# Designing a minibinder against a PadR-family regulator

The target was a protein from Brevibacterium aurantiacum containing the N-terminal domain of a PadR transcription regulator. The site was a mostly helical surface with both hydrophobic and charged side chains, and the binder was a helical protein of 69 residues.

Target sequence: MAPRRPNEDEEWLDARIESWVETYKKSMLTPAILALIAEHQPAGIATITDALTQRTGWQITERGLYRNVKRLQDSGFIANTDVNAPRTGAKRKELSLTKIGKEFLAGITDNFIELPDK

Starting binder: SRERLEEEMRKLMDRIERAIKKYKKNPPDPVERGELRLMLEKLKFFFVLVGVTERGKQLIKEAKEILNQ

Computed backbone of the complex, before any changes:
Amino acid sequence: MAPRRPNEDEEWLDARIESWVETYKKSMLTPAILALIAEHQPAGIATITDALTQRTGWQITERGLYRNVKRLQDSGFIANTDVNAPRTGAKRKELSLTKIGKEFLAGITDNFIELPDK
Amino acid sequence: SRERLEEEMRKLMDRIERAIKKYKKNPPDPVERGELRLMLEKLKFFFVLVGVTERGKQLIKEAKEILNQ
């Protein structure tokens, strides 16, 4: 049987599937953020943004990451800590996981890793 | 544990490698392209959990070449 060439119907299907894979990628953003906070805590948003880009190549800005962090903080998964800057004494916020945040991350990663091949 | 995560990452990289070899001979259809794309995003999440590897980076590069055909 000869290999198929893409056509308009196949190009449409490929685009629909790619769009769904992008939705999957976006759903993994939450556990990725939590995992990187767990590794780097206490950490500023710039540190987490840089780590995410370095590990995944995903394109996200500090502003986009901040919105996701705020939502996770509002849900009780992330805590902010005030830390004085060493040279100026100015306060800045550093991120860490709460106890529930650690449990949420573990629940996601345990299920992600142990899912059977389908 | 970290050992388990690294084992699962190796298994995923092996699956990606086999897919690449298969698709070099027979270009993938849209469903197969979707499976490959999904495996790459899963590998990137393993990079978040346990770190980036040179093997993994090379596999992503090779898979993207197939997907861009």

The binder's second helix supplied most of the starting contacts, while its first helix rested against the target's Ile113. Each design added one or more swaps to the running best and was compared with it. All structures and outcomes here were computed, and none was checked in the lab.

## The first and second helices

The first design carried R4K, in the binder's first helix, where Arg4 had formed a salt bridge with the target's Glu114. Predicted binding was essentially unchanged, so the starting design remained the running best. Lys4 packed against the target's Ile113 instead, suggesting that this particular ion pair was dispensable.

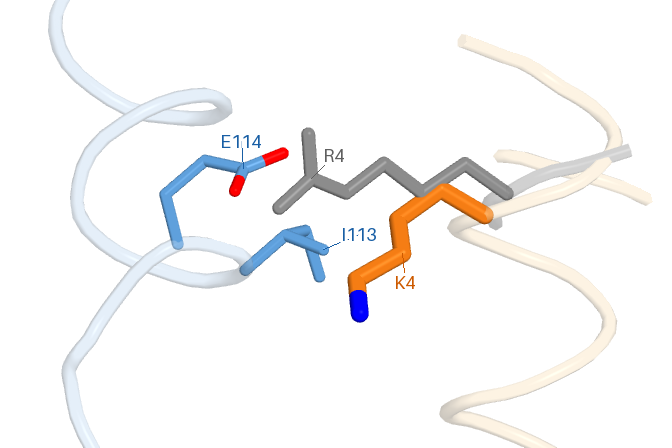
R4K beside the target's Ile113 and Glu114, with the old side chain in gray, the new one in orange and target residues in blue. In every panel, a dashed line is a polar contact in that particular model; some don't hold up in repeat predictions, and the text doesn't count them.

E41I+L49F changed two second-helix residues. Glu41 had lain against the target's Tyr24 and Lys25 and hydrogen-bonded to Trp58, while Leu49 had touched the target's Thr109. Predicted affinity fell sharply, and the binder could no longer be placed reliably. A phenyl ring may have been too bulky at position 49, although either swap could have been responsible.

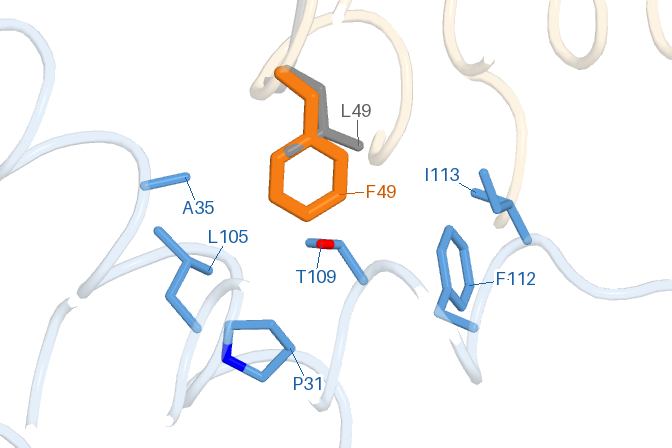
L49F among the target's Pro31, Ala35, Thr109 and Phe112.

L5S+L49N replaced the leucines that met the target's Ile113 and Thr109, respectively. This design was expected to be a weaker binder. Ser5 made no lasting contact, Asn49 only grazed the target's Ala35 and Thr109, and the binder's Phe46 lost its hold on the target's Phe112 and Ile113. Polar side chains probably covered this patch less well than the leucines had.

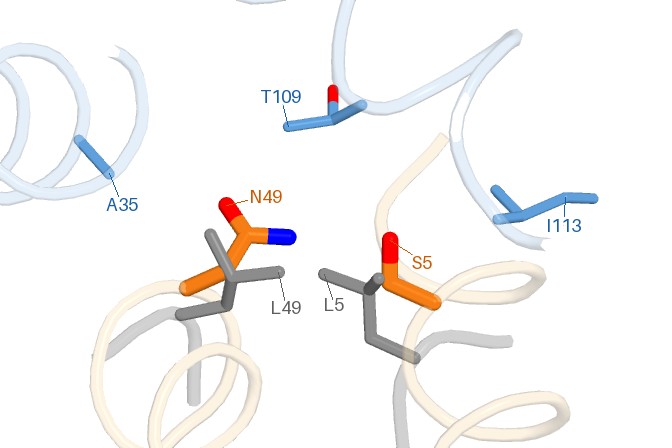
L5S+L49N with the target's Ala35, Thr109 and Ile113.

At the start of the second helix came P30A+V31M. Pro30 had rested on the target's Glu10, Leu13 and Asp14, and Val31 had brushed its Ile17. Predicted affinity held steady, and the swaps were not kept. Ala30 retained the Leu13 and Asp14 contacts, and Met31 still made only glancing contact with Ile17, so the longer side chain apparently found little extra surface to cover.

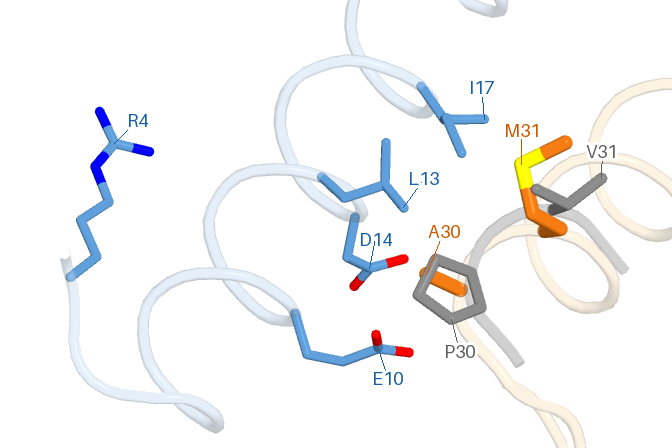
P30A+V31M near the target's Glu10, Leu13, Asp14 and Ile17.

## The middle and far end of the second helix

K42E+K44R exchanged two binder lysines, of which Lys42 had packed against the target's Phe112 and Lys44 against its Thr56. The pair was predicted to impair binding. Glu42 lay against the target's Tyr24 instead, while Arg44 kept the Thr56 contact and added a hydrogen bond to its backbone. Losing the Phe112 contact may have outweighed that bond, but the two effects could not be separated.

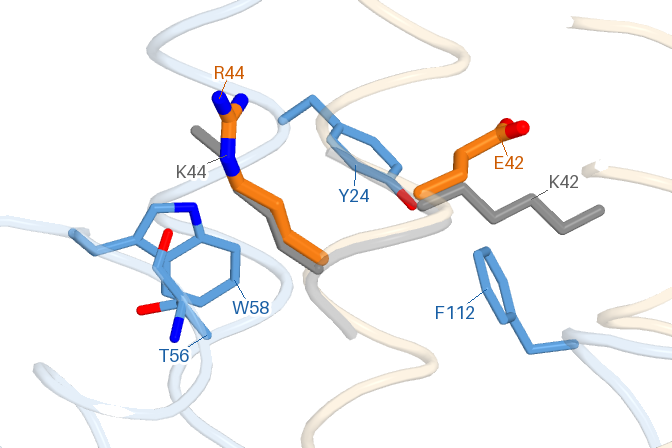
K42E+K44R with the target's Tyr24, Thr56, Trp58 and Phe112.

V48H altered a binder residue that had nestled against the target's Ala32 and Leu36, with its backbone hydrogen-bonded to Arg55. Predicted binding was far weaker, and no dependable arrangement of the complex emerged. Histidine is larger and more polar than valine, and its ring probably did not fit this hydrophobic recess.

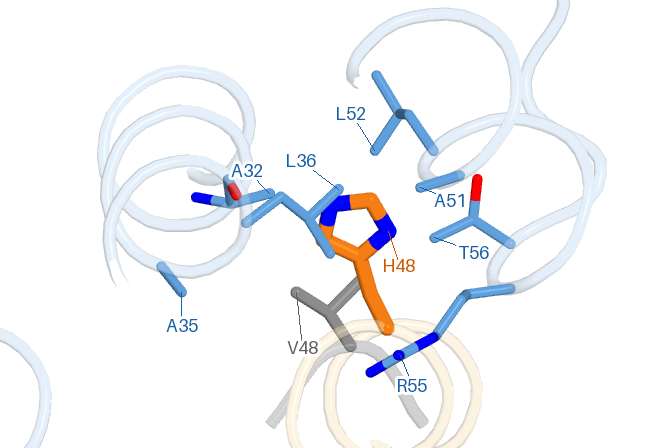
V48H overlaid on the earlier pose, among the target's Ala32, Leu36, Leu52 and Arg55.

E41V+K42D returned to the binder's Glu41, which had met the target's Tyr24, Lys25 and Trp58, and Lys42, which had touched its Phe112. Predicted affinity rose, making this the running best. Val41 packed against all three of the glutamate's partners, and Asp42 hydrogen-bonded to Tyr24 while touching both Tyr24 and Phe112. Nearby, the binder's Leu38 gained contact with the target's Val21, and its Lys44 reached Trp58 and the Thr56 backbone.

The shorter side chains may have let the helix settle more snugly. Asp42 made a hydrogen bond that the earlier Glu42 had not, hinting that length mattered, though neither swap could be credited alone.

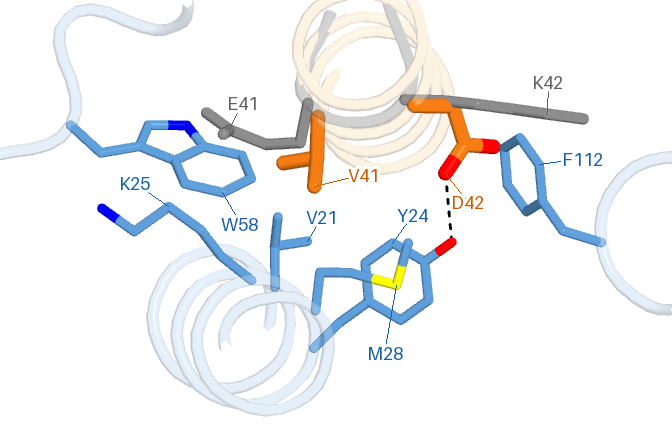
E41V+K42D with the target's Tyr24, Lys25, Trp58 and Phe112.

## The rim of the site and the third helix

In the running best, the binder's Arg4 touched the target's Ile113 and paired with Glu114. The next design changed it with R4Y and was expected to be a much weaker binder, with no reliable position on the target. Since lysine had been tolerated, this spot may have suited a flexible, positive side chain better than a rigid aromatic one.

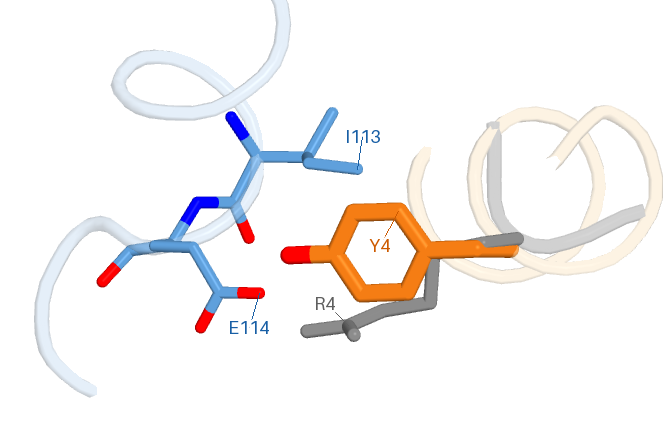
R4Y overlaid on the earlier pose, beside the target's Ile113 and Glu114.

One position along, L5Y replaced the binder leucine that lay against the target's Ile113. The swap was predicted to impair binding severely, leaving the placement of the binder uncertain. Tyrosine's ring likely needed more room than the gap between the first helix and the target allowed.

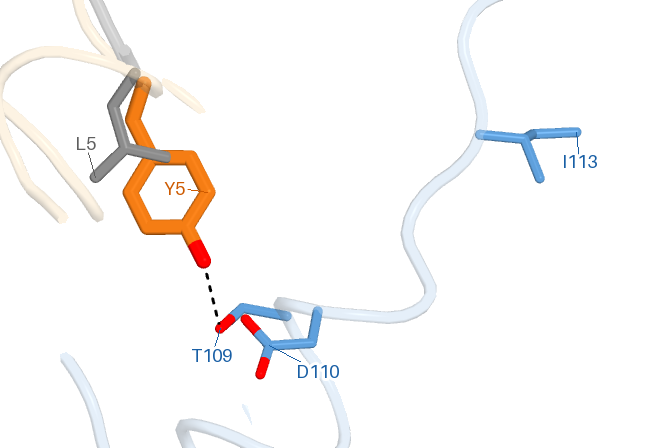
L5Y near the target's Thr109, Asp110 and Ile113.

P30Y+F47D changed both ends of the second helix's binding face. Pro30 had covered the target's Glu10, Leu13 and Asp14, and Phe47 had made a backbone hydrogen bond to its Arg55. Predicted affinity dropped steeply, and no convincing complex formed in the model. Tyrosine may have crowded a spot where alanine had fitted, or losing Phe47 may have unsettled the other end of the helix.

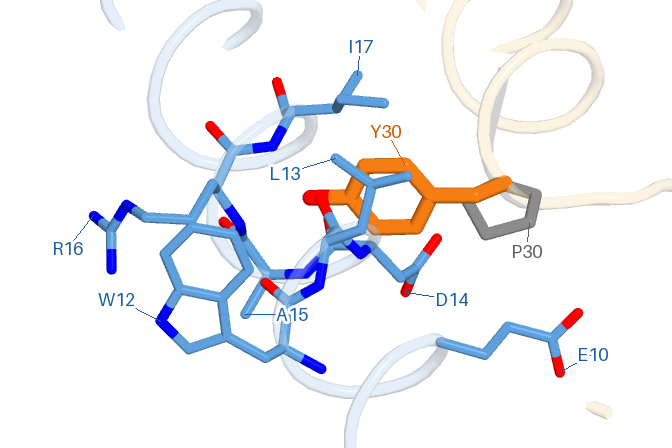
P30Y overlaid on the earlier pose, by the target's Glu10, Leu13, Asp14 and Ile17.

K64E reversed a charge in the binder's third helix, where Lys64 had made no steady contact with the target. Predicted binding was stronger, and the swap joined the running best. Glu64 did not engage the target either, so the contacts offered no explanation. An effect on the binder's own fold or overall charge was possible.

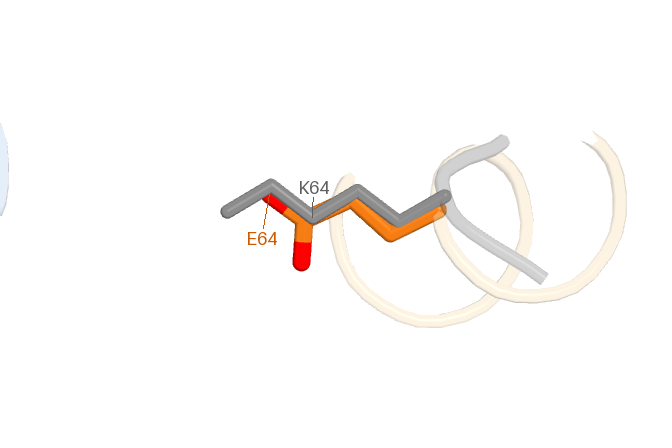
K64E on the binder, with no target residue close enough to be drawn.

## The central patch and its flanks

L5A+E35D+F45I made three changes. Leu5 had touched the target's Ile113, Glu35 had had no regular partner, and Phe45 had packed against the target's Met28, Pro31, Ala32 and Phe112. The combination was predicted to improve binding and became the running best.

Ala5 still reached Ile113, and Asp35 stayed out of contact. Ile45 kept Met28 and Phe112, trading Pro31 and Ala32 for Trp58. The binder's Val48 also gained packing with the target's Arg55, and its Leu49 with Phe112, although its Arg4 lost the Glu114 salt bridge and its Phe46 left Ile113. Smaller hydrophobic residues may have allowed a closer fit, but no swap was tested separately.

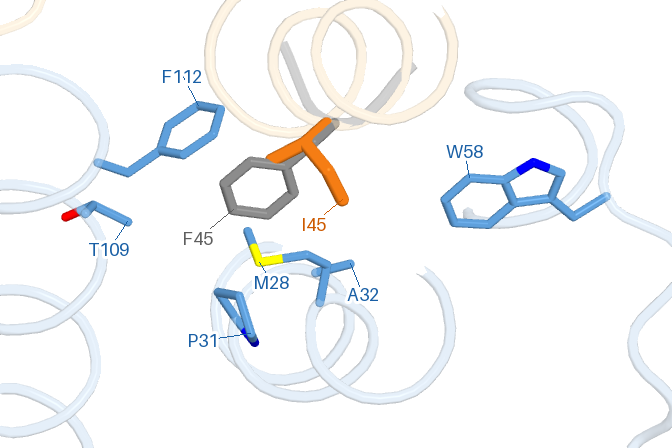
F45I among the target's Met28, Pro31, Ala32, Trp58 and Phe112.

R37S shortened a second-helix arginine that had formed salt bridges with the target's Asp14 and Glu18 and packed against Glu18 and Val21. Predicted affinity barely moved, and the running best kept its arginine. Ser37 retained only the Val21 contact. The salt bridges apparently added little, as often happens when water competes for charged groups.

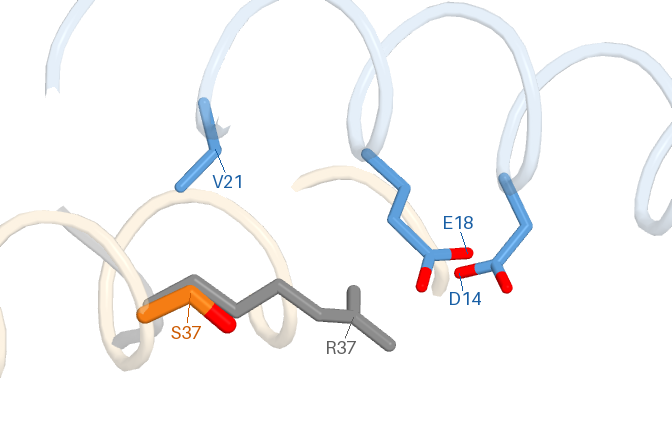
R37S facing the target's Asp14, Glu18 and Val21.

L38E+L49M replaced two binder leucines, the first set against the target's Val21 and Tyr24 and the second against Thr109 and Phe112. The result was expected to be a far weaker binder, and its position on the target could not be established. Putting a charge on the hydrophobic surface at position 38 was a plausible cause, though every design that replaced Leu49 had also fared worse.

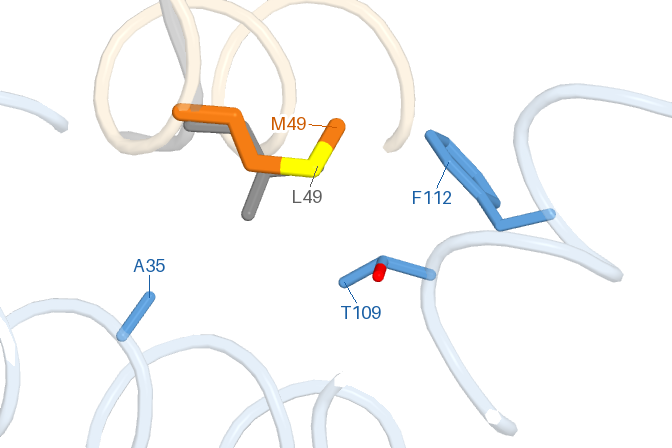
L49M overlaid on the earlier pose, near the target's Ala35, Thr109 and Phe112.

Next came E8K+V41Q. The binder's Glu8 had touched the target's Ile113 and sat near the like charge of Asp117, while Val41 had packed against the target's Tyr24, Lys25 and Trp58. Predicted affinity fell a long way. Yet Lys8 kept Ile113, formed a salt bridge with Asp117 and hydrogen-bonded to the target's Leu115 backbone. Gln41 kept Tyr24 and Lys25 and hydrogen-bonded to Trp58, much like the original glutamate. Losing valine's hydrophobic fit may have hurt, but the contacts did not explain so large a drop.

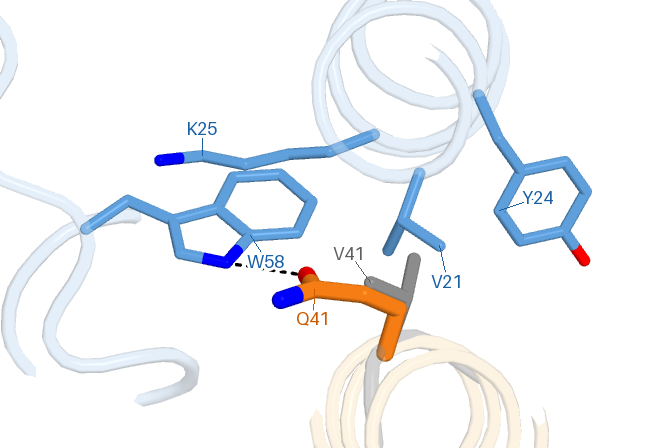
V41Q with the target's Val21, Tyr24, Lys25 and Trp58.

A5Q+E8A+V31A changed Ala5 and Glu8, both against the target's Ile113, and Val31, which skimmed its Ile17. Predicted binding stayed about the same, and the swaps were not carried forward. All three contacts persisted. The binder's Arg4 regained its salt bridge with the target's Glu114, while its Val48 lost packing with Arg55. Removing the like charge near the target's Asp117 brought no evident benefit in this combination.

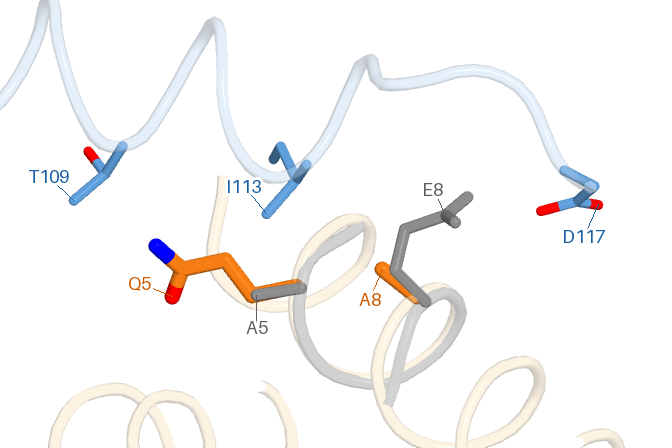
A5Q+E8A near the target's Thr109, Ile113 and Asp117.

## What this target wants from a binder

The best design overall carried L5A+E35D+E41V+K42D+F45I+K64E. It was predicted to bind far more strongly than the starting design, with a confidently modelled interface.

Final binder: SRERAEEEMRKLMDRIERAIKKYKKNPPDPVERGDLRLMLVDLKIFFVLVGVTERGKQLIKEAEEILNQ

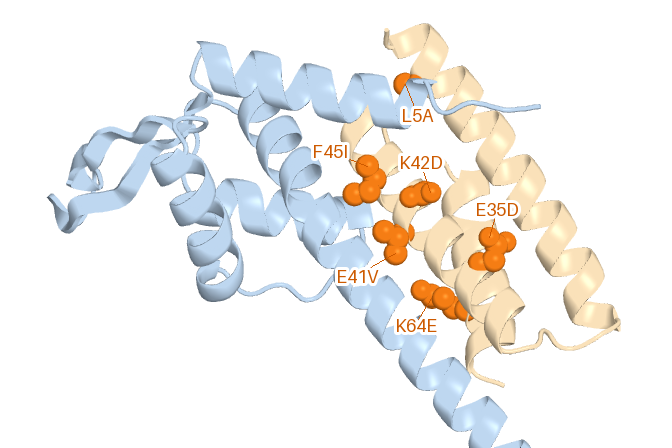
The final complex, with the target in pale blue, the binder in pale orange and side chains that differ from the start as orange spheres.

The predictions favored a second helix lined with medium-sized hydrophobic side chains: Leu38 against the target's Val21 and Tyr24, Val41 and Ile45 against its Trp58, Val48 against its Ala32 and Leu36, and Leu49 against its Thr109 and Phe112. A short acid at binder position 42 supplied a hydrogen bond to the target's Tyr24, and the backbone at positions 47 and 48 engaged its Arg55. Most of these preferences came from combined swaps, with Val48 the only one tested alone.

At the edges, the models accepted arginine or lysine at binder position 4, leucine, alanine or glutamine at 5, and proline or alanine at 30. They favored glutamate over lysine at 64, away from the interface, and placed little value on the salt bridges from positions 4 and 37. They argued most clearly against tyrosine at 4 or 5 and histidine at 48, and more tentatively against a charge at 38, tyrosine at 30, aspartate at 47 or replacing Leu49.